# A nanobody against a bacterial HNH endonuclease

Target, an HNH endonuclease from Bacteroidota, or possibly one domain of it: MNTKVYYGEKLFDPRWIAKRKHILNRDQFKCVHCKRSEVKLHVHHRQYHIIKRLNVHADPWDYADNLLITLCESCHSKGHRLYEVPIKYI

Starting nanobody (VHH): QVQLVESGGGLVQPGGSLRLSCAASGSILNILRMGWYRQAPGEQRESVASMRDDGTIKYADSVKGRFTISRDNAKNTVALQMNSLKPEDTAVYYCHAFVIFPRYGGVYWGQGTQVTVSS

Backbone model:
Amino acid sequence: MNTKVYYGEKLFDPRWIAKRKHILNRDQFKCVHCKRSEVKLHVHHRQYHIIKRLNVHADPWDYADNLLITLCESCHSKGHRLYEVPIKYI
Amino acid sequence: QVQLVESGGGLVQPGGSLRLSCAASGSILNILRMGWYRQAPGEQRESVASMRDDGTIKYADSVKGRFTISRDNAKNTVALQMNSLKPEDTAVYYCHAFVIFPRYGGVYWGQGTQVTVSS
Repeated sequence: MNTKVYYGEKLFDPRWIAKRKHILNRDQFKCVHCKRSEVKLHVHHRQYHIIKRLNVHADPWDYADNLLITLCESCHSKGHRLYEVPIKYI
Repeated sequence: QVQLVESGGGLVQPGGSLRLSCAASGSILNILRMGWYRQAPGEQRESVASMRDDGTIKYADSVKGRFTISRDNAKNTVALQMNSLKPEDTAVYYCHAFVIFPRYGGVYWGQGTQVTVSS
């Protein structure tokens, strides 16, 4: 099963940029799993939300902080290979 | 991509001063953090000073009170004023930036500029 969520142009939205800055700062620019710093970092959604009424994915910035974590490239890639990101209907 | 270009290194006597400058260019959405690392021969590269886009500053203990970092966000530049220089400050100084792109944040380094403090 594919864990793809396509945000398209939303990746350039100032709200998503601000959210990622916030999470990176919370995580002190370190991978939360392996603690590596000064490397390429991703802000990873721990689950995806589908809005029942609209049958669409929630915007990437409309998540509680605890549903986002900072991961290095290696840990990010491992997570996608080993686990499907859960989907929650809201 | 992002390029970082340092300037301002050189030879100086102990107790002297130097000012390093670094400019970032390229396709840049946002530079979250800029700063300086240094590496002396035979040693590991170490953080010297950094500044986030919100103004938060960190210094290595060995340079506190002697070095001052400043940043011009409009020009994407960072500078390091180095006062009361000591022979142990001799190193190659590298400009460093954390840049946010749509899908990830990336780390960029300059080519380095030599600072030599002769005794």

The site combined a helical face of the target, carrying L11, R20, K21 and L24, with the loop residues F12 and F29 and a stretch from E38 to H42. The nanobody's CDR1 and CDR2 met the target around K21, while CDR3 ran from the helical face to that stretch. Residues are numbered sequentially along each chain, not by an antibody scheme.

Every structure here, and every gain, loss or tie, was computed rather than measured. Each candidate was built on the incumbent, the best design up to that point, and compared with it.

## The three CDRs and the helical face

The first candidate, I100Y, replaced a CDR3 isoleucine that rested against the target's K21 and L24. Predicted binding was much weaker. No reliable pose emerged, and one plausible reading is that a rigid phenol ring was too bulky for a place suited to an aliphatic side chain.

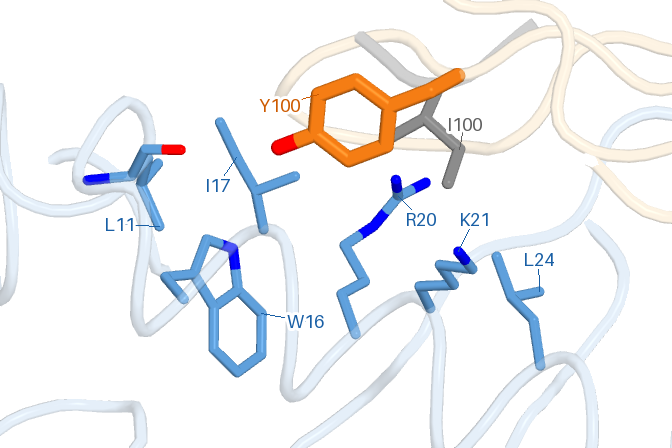
I100Y near the target's R20, K21 and L24, with the old side chain gray, the new one orange and target residues blue. Dashes in these pictures mark polar contacts in a single prediction; the text follows the consensus of the predictions, so the two can differ.

In I57T+R103E+V107R, the CDR2 residue I57 had no steady target contact. In CDR3, R103 lay on the target's L11 and made a backbone hydrogen bond to H42, while V107 covered the target's E38 and V39. The candidate came out far behind in the prediction. It had no dependable pose, and the blame could not be divided among the three substitutions.

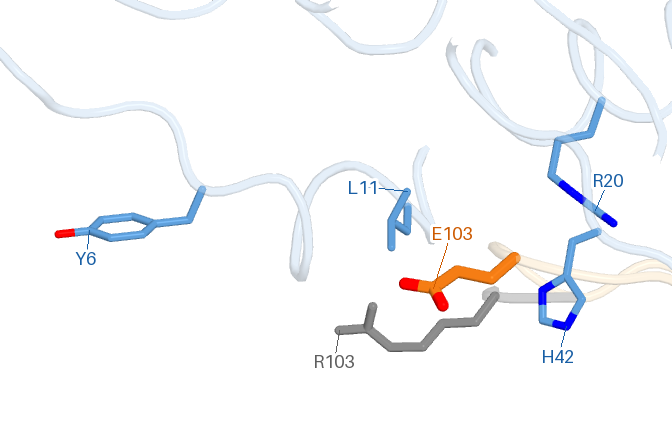
R103E with the target's Y6, L11, R20 and H42.

N30S shortened a CDR1 asparagine that both touched and hydrogen-bonded to the target's K21. The substitution was predicted to be harmful. The pose was uncertain, but serine's shorter reach may have left less contact with the lysine.

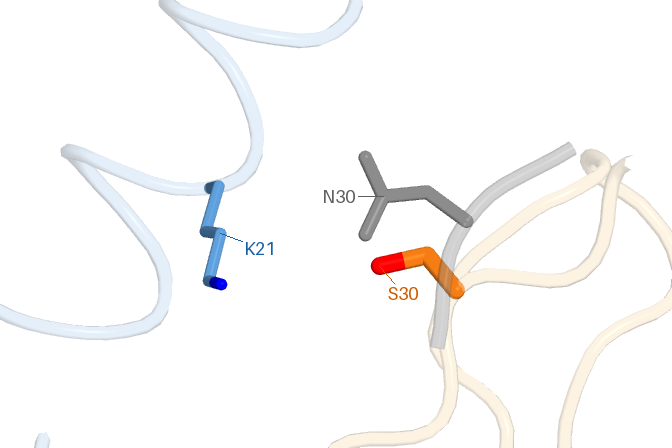
N30S beside the target's K21.

D54G removed a CDR2 side chain that made no consistent contact with the target. It was expected to reduce affinity sharply, and the nanobody could no longer be placed with confidence. The contacts did not explain this, although glycine may have loosened the loop, or the lost negative charge may have mattered near a basic surface.

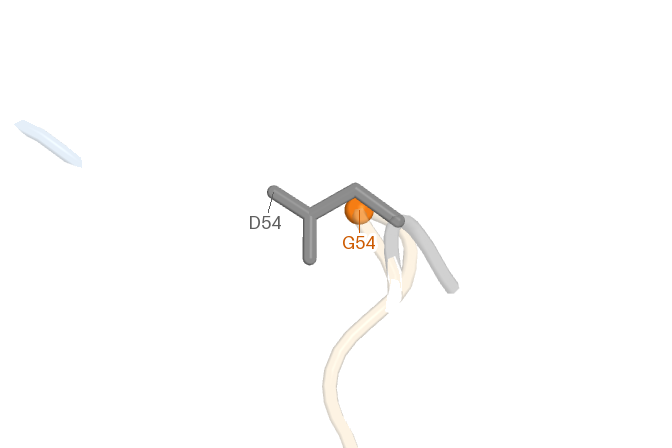
D54G overlaid on the incumbent's pose, with no target residue close enough to draw.

## CDR3 between the target's R20 and H42

I100L+R103E changed the isoleucine against the target's K21 and L24, together with the arginine at its L11 and H42. Predicted binding was stronger, and this candidate became the incumbent. L100 now leaned on the target's R20. E103 kept both of the arginine's contacts and added a salt bridge to the target's K4, although the binder's P102 lost touch with L11. An acid probably suited this basic neighbourhood better than arginine did, but neither substitution was tested alone.

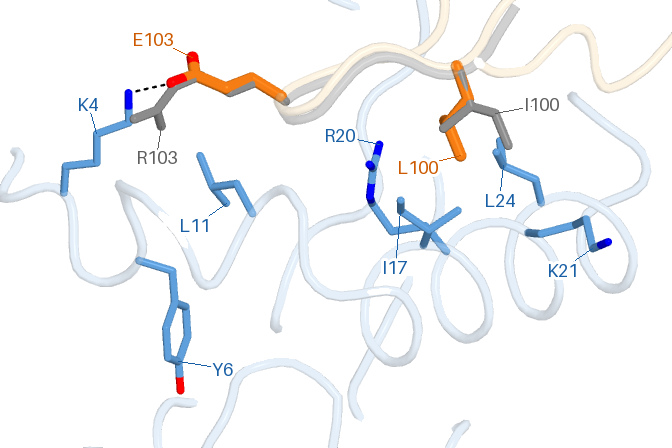
I100L+R103E among the target's K4, L11, R20, K21 and L24.

L100M+Y104A+G105K altered three CDR3 residues. L100 touched the target's R20, Y104 lay against K40 and H42, and G105 paired its backbone with that of L41. The set was predicted to diminish binding greatly and gave no trustworthy pose. Losing the ring, or putting a long cation where glycine closely approached the target, could each have contributed.

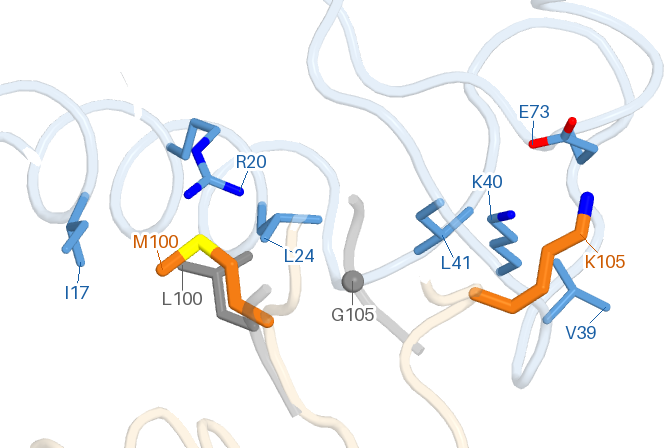
L100M and G105K overlaid on the incumbent's pose, near the target's R20, L24, K40 and L41.

V107R, on its own, exchanged the valine on the target's E38 and V39 for arginine. The prediction put it far behind, with no settled pose. Although a nearby glutamate might seem to invite a positive charge, the spot apparently suited a compact side chain better.

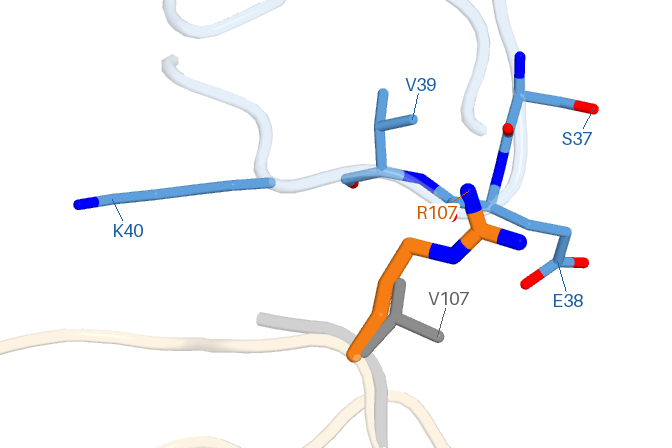
V107R overlaid on the incumbent's pose, beside the target's S37, E38, V39 and K40.

L32M+E103N+Y104R involved a CDR1 leucine touching the target's K21 and F29, the glutamate bridged to its K4, and the tyrosine on its K40 and H42. Predicted binding fell steeply. No convincing pose was found. Removing an acid and adding an arginine may have been costly beside the target's lysines, though the methionine could not be cleared.

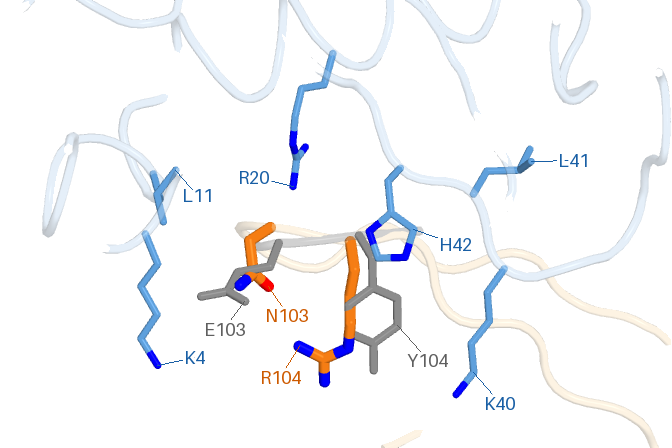
E103N and Y104R with the target's K4, L11, R20, K40 and H42.

In R52S+L100F, the CDR2 arginine had been touching and hydrogen-bonding to the target's N25, and the leucine had been lying on R20. The pair was predicted to be very harmful and left the pose unresolved. A second aromatic residue at position 100 was consistent with crowding there, but serine may also have fallen short of N25.

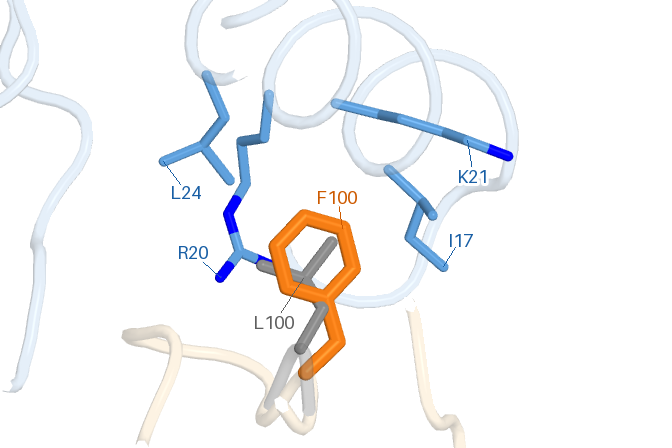
L100F near the target's I17, R20, K21 and L24.

## The target's K21 and its S37–K40 loop

D53E added one methylene group to the CDR2 acid that formed a salt bridge with the target's K21. It was predicted to boost binding and was carried forward in the new incumbent. The bridge persisted, and contacts appeared around it: the binder's N30 hydrogen-bonded to K21 again, L100 touched K21, and R52 reached the target's F29. The longer side chain probably held the lysine while letting the neighbouring loops settle more comfortably.

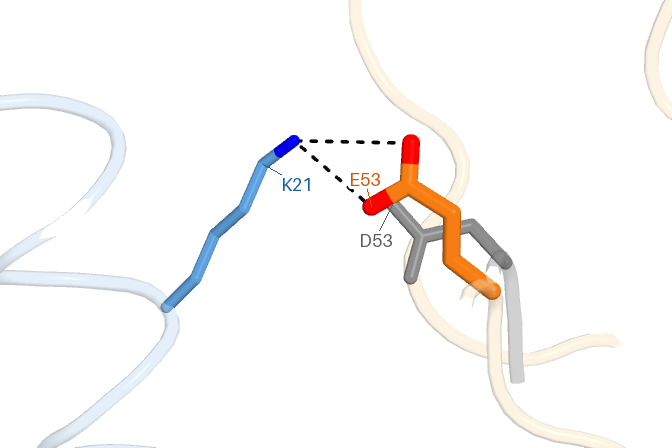
D53E and the target's K21.

V107R was then tried on this incumbent, where the valine still covered the target's E38 and V39. Predicted binding was again much weaker, without a credible pose. The same result on two backgrounds suggested a problem with arginine at this position.

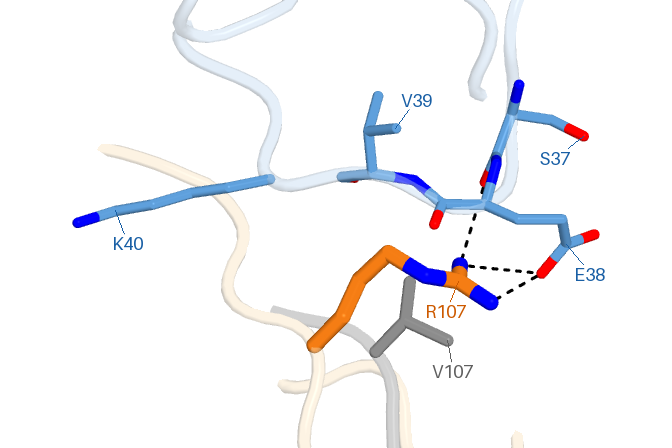
V107R against the target's S37, E38, V39 and K40.

I57T+G106E+V107R combined the replacement of that valine with substitutions at two residues lacking steady target contacts. The candidate came out behind in the prediction. T57 stayed off the interface, E106 touched the target's K40, and R107 formed a hydrogen bond to S37 and a salt bridge to E38. The binder's Y104 and W109 gained hydrogen bonds to the target's R20 and E38 respectively, but its R33 and Y37 both lost their hold on E38. The new salt bridge may therefore have only displaced existing interactions.

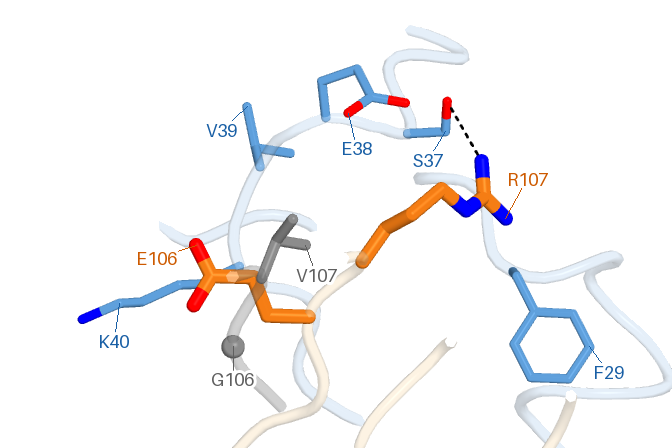
G106E and V107R along the target's S37, E38, V39 and K40, with F29 nearby.

## CDR1 and CDR3 around the target's F29

R33E+F98M+Y104I spanned both loops. R33 touched the target's F29 and bridged to E38, F98 sat against the target's L24, F29 and L41, and Y104 lay on K40 and H42. The combination was expected to reduce affinity greatly. With no firm pose, the cause remained open, but it placed an acid near the target's E38 and removed two aromatic rings at once.

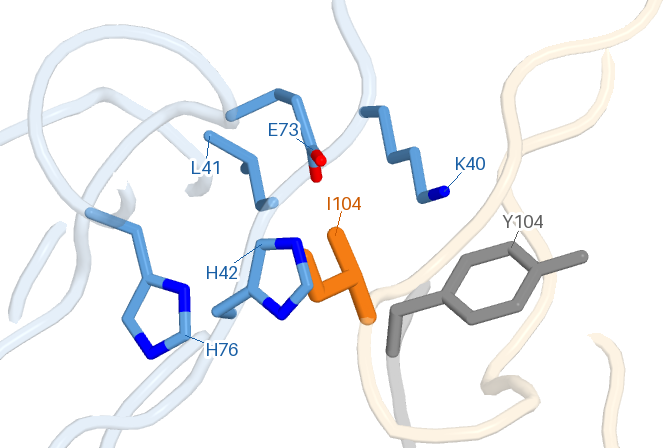
Y104I overlaid on the incumbent's pose, near the target's K40, L41 and H42.

N30F+Y104V replaced the asparagine bonded to the target's K21 and the tyrosine on its K40 and H42. This candidate trailed far behind in the prediction and could not be positioned reliably. Phenylalanine has no side-chain hydrogen-bond acceptor for the lysine, and valine offers less surface than tyrosine, so either could have been responsible.

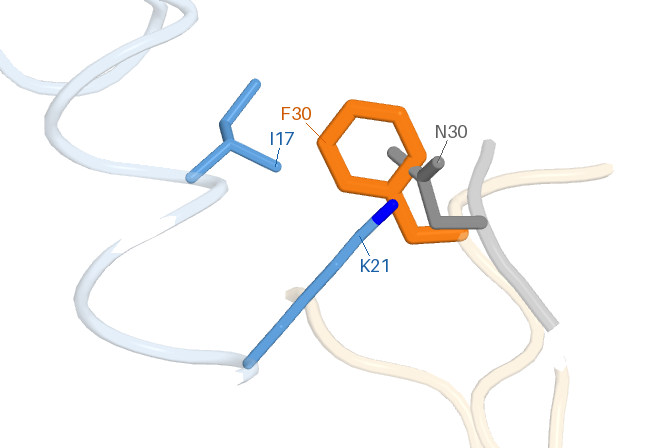
N30F overlaid on the incumbent's pose, beside the target's I17 and K21.

R33Q+E53D neutralised the arginine at the target's F29 and E38 and shortened the acid bridged to K21. Predicted binding was far weaker, and the pose became indeterminate. Returning to aspartate undid an earlier predicted gain and probably accounted for some of the loss, but the glutamine's share was unknown.

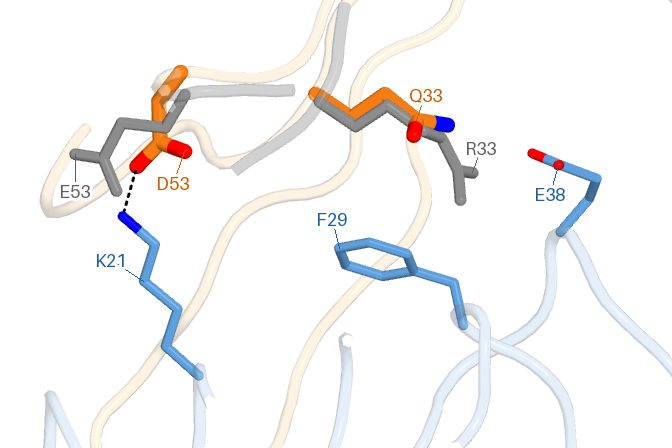
R33Q+E53D with the target's K21, F29 and E38.

In P102K+Y104F, the proline had rested on the target's F12 and made a backbone hydrogen bond to R20, while the tyrosine had covered K40 and H42. Together the substitutions were predicted to diminish binding severely. No clear pose resulted. Lysine may have relaxed the CDR3 turn while adding a positive charge near R20, although the missing tyrosine hydroxyl could also have mattered.

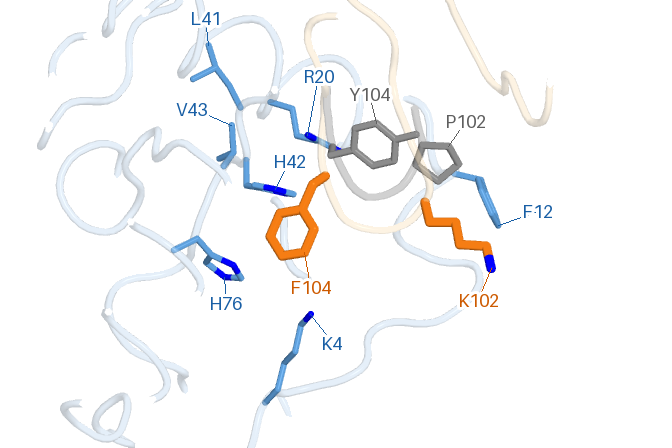
P102K+Y104F among the target's K4, F12, R20 and H42.

N30S+P102T+V107R changed the asparagine at the target's K21, the proline at F12 and R20, and the valine at E38 and V39. The prediction was far less favourable. S30 still hydrogen-bonded to K21 and T102 kept the proline's contacts, but the nanobody shifted, with R107 against the target's F29 and S37. The binder's W109 gained a hydrogen bond to E38, whereas R33 lost F29 and E38, and Y37 lost its bond to E38. Arginine at 107 again seemed to disturb this corner, though it was not the only change.

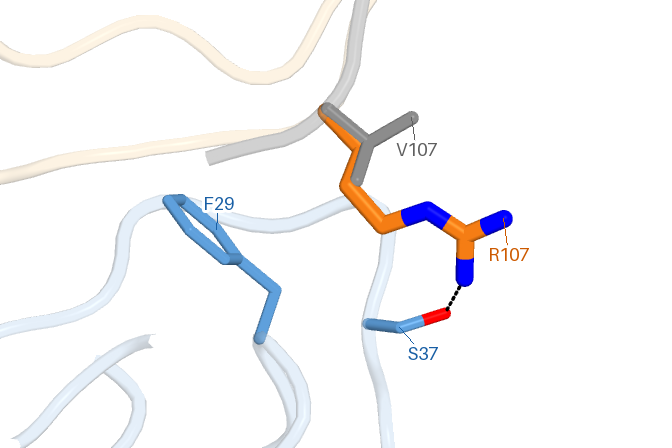
V107R near the target's F29 and S37, with the old binder overlaid on the new pose.

N30E+R33Y+G106E replaced the asparagine bonded to the target's K21, the arginine at its F29 and E38, and a glycine with no steady contact. The set was expected to enhance affinity and became the incumbent. E30 made a salt bridge to K21, Y33 kept contact with F29 without the bridge to E38, and E106 lay against K40. The binder's L29 reached the target's I17, the Y104 backbone bonded to R20, and W109 took over from Y37 at E38, while R52 left F29. Better charge matching with the target's lysines was a likely reason, but no substitution could be credited individually.

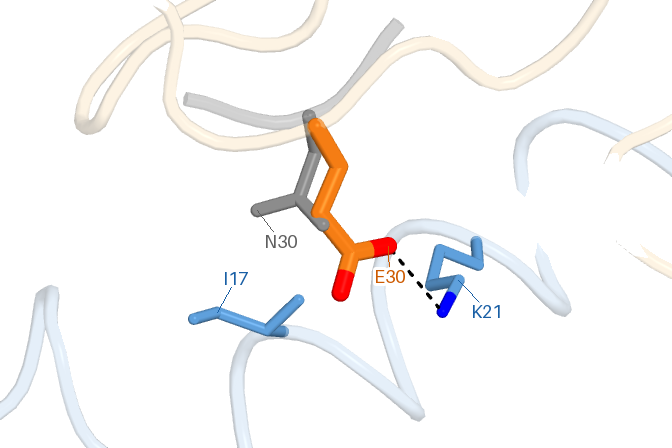
N30E beside the target's I17 and K21.

## The interface as a whole

The best design carried N30E+R33Y+D53E+I100L+R103E+G106E. It came out far ahead of the starting nanobody in the prediction, with moderate confidence in its modelled interface.

Final nanobody: QVQLVESGGGLVQPGGSLRLSCAASGSILEILYMGWYRQAPGEQRESVASMREDGTIKYADSVKGRFTISRDNAKNTVALQMNSLKPEDTAVYYCHAFVLFPEYGEVYWGQGTQVTVSS

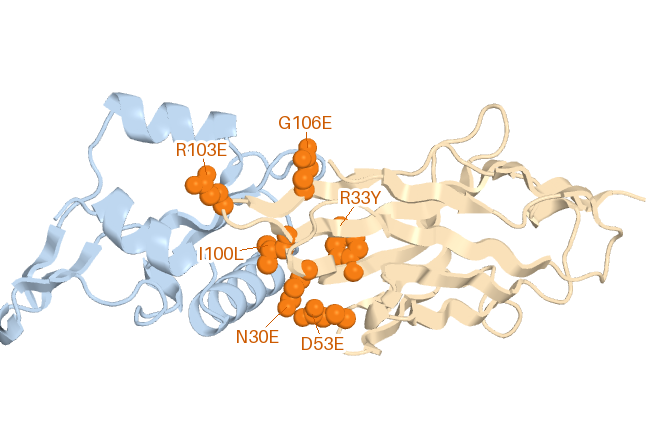
The final complex, with the target pale blue, the binder pale orange and the side chains that differ from the start as orange spheres.

The predictions favoured acidic side chains facing this largely basic site. The binder's E30 and E53 both paired with the target's K21, and glutamate over aspartate at 53 was the only gain isolated to a single substitution. Glutamates at 103 and 106 also belonged to favoured candidates, although the bridge from E103 to the target's K4 was absent from the final model.

Nonpolar contact came from the binder's L32, Y33 and F98 around the target's F29, L100 on R20, and P102 on F12. The CDR3 backbone from 101 to 105 bonded to the target's R20, L41 and H42, while the binder's R52 held N25 and W109 held E38. The predictions supported keeping P102, Y104 and G105, with the caution that these were only ever changed alongside other residues.

They favoured leucine or isoleucine at 100, and argued against tyrosine there, serine at 30 and glycine at 54. Above all they disfavoured arginine at 107, which came out behind in every candidate that carried it, even when it formed a salt bridge.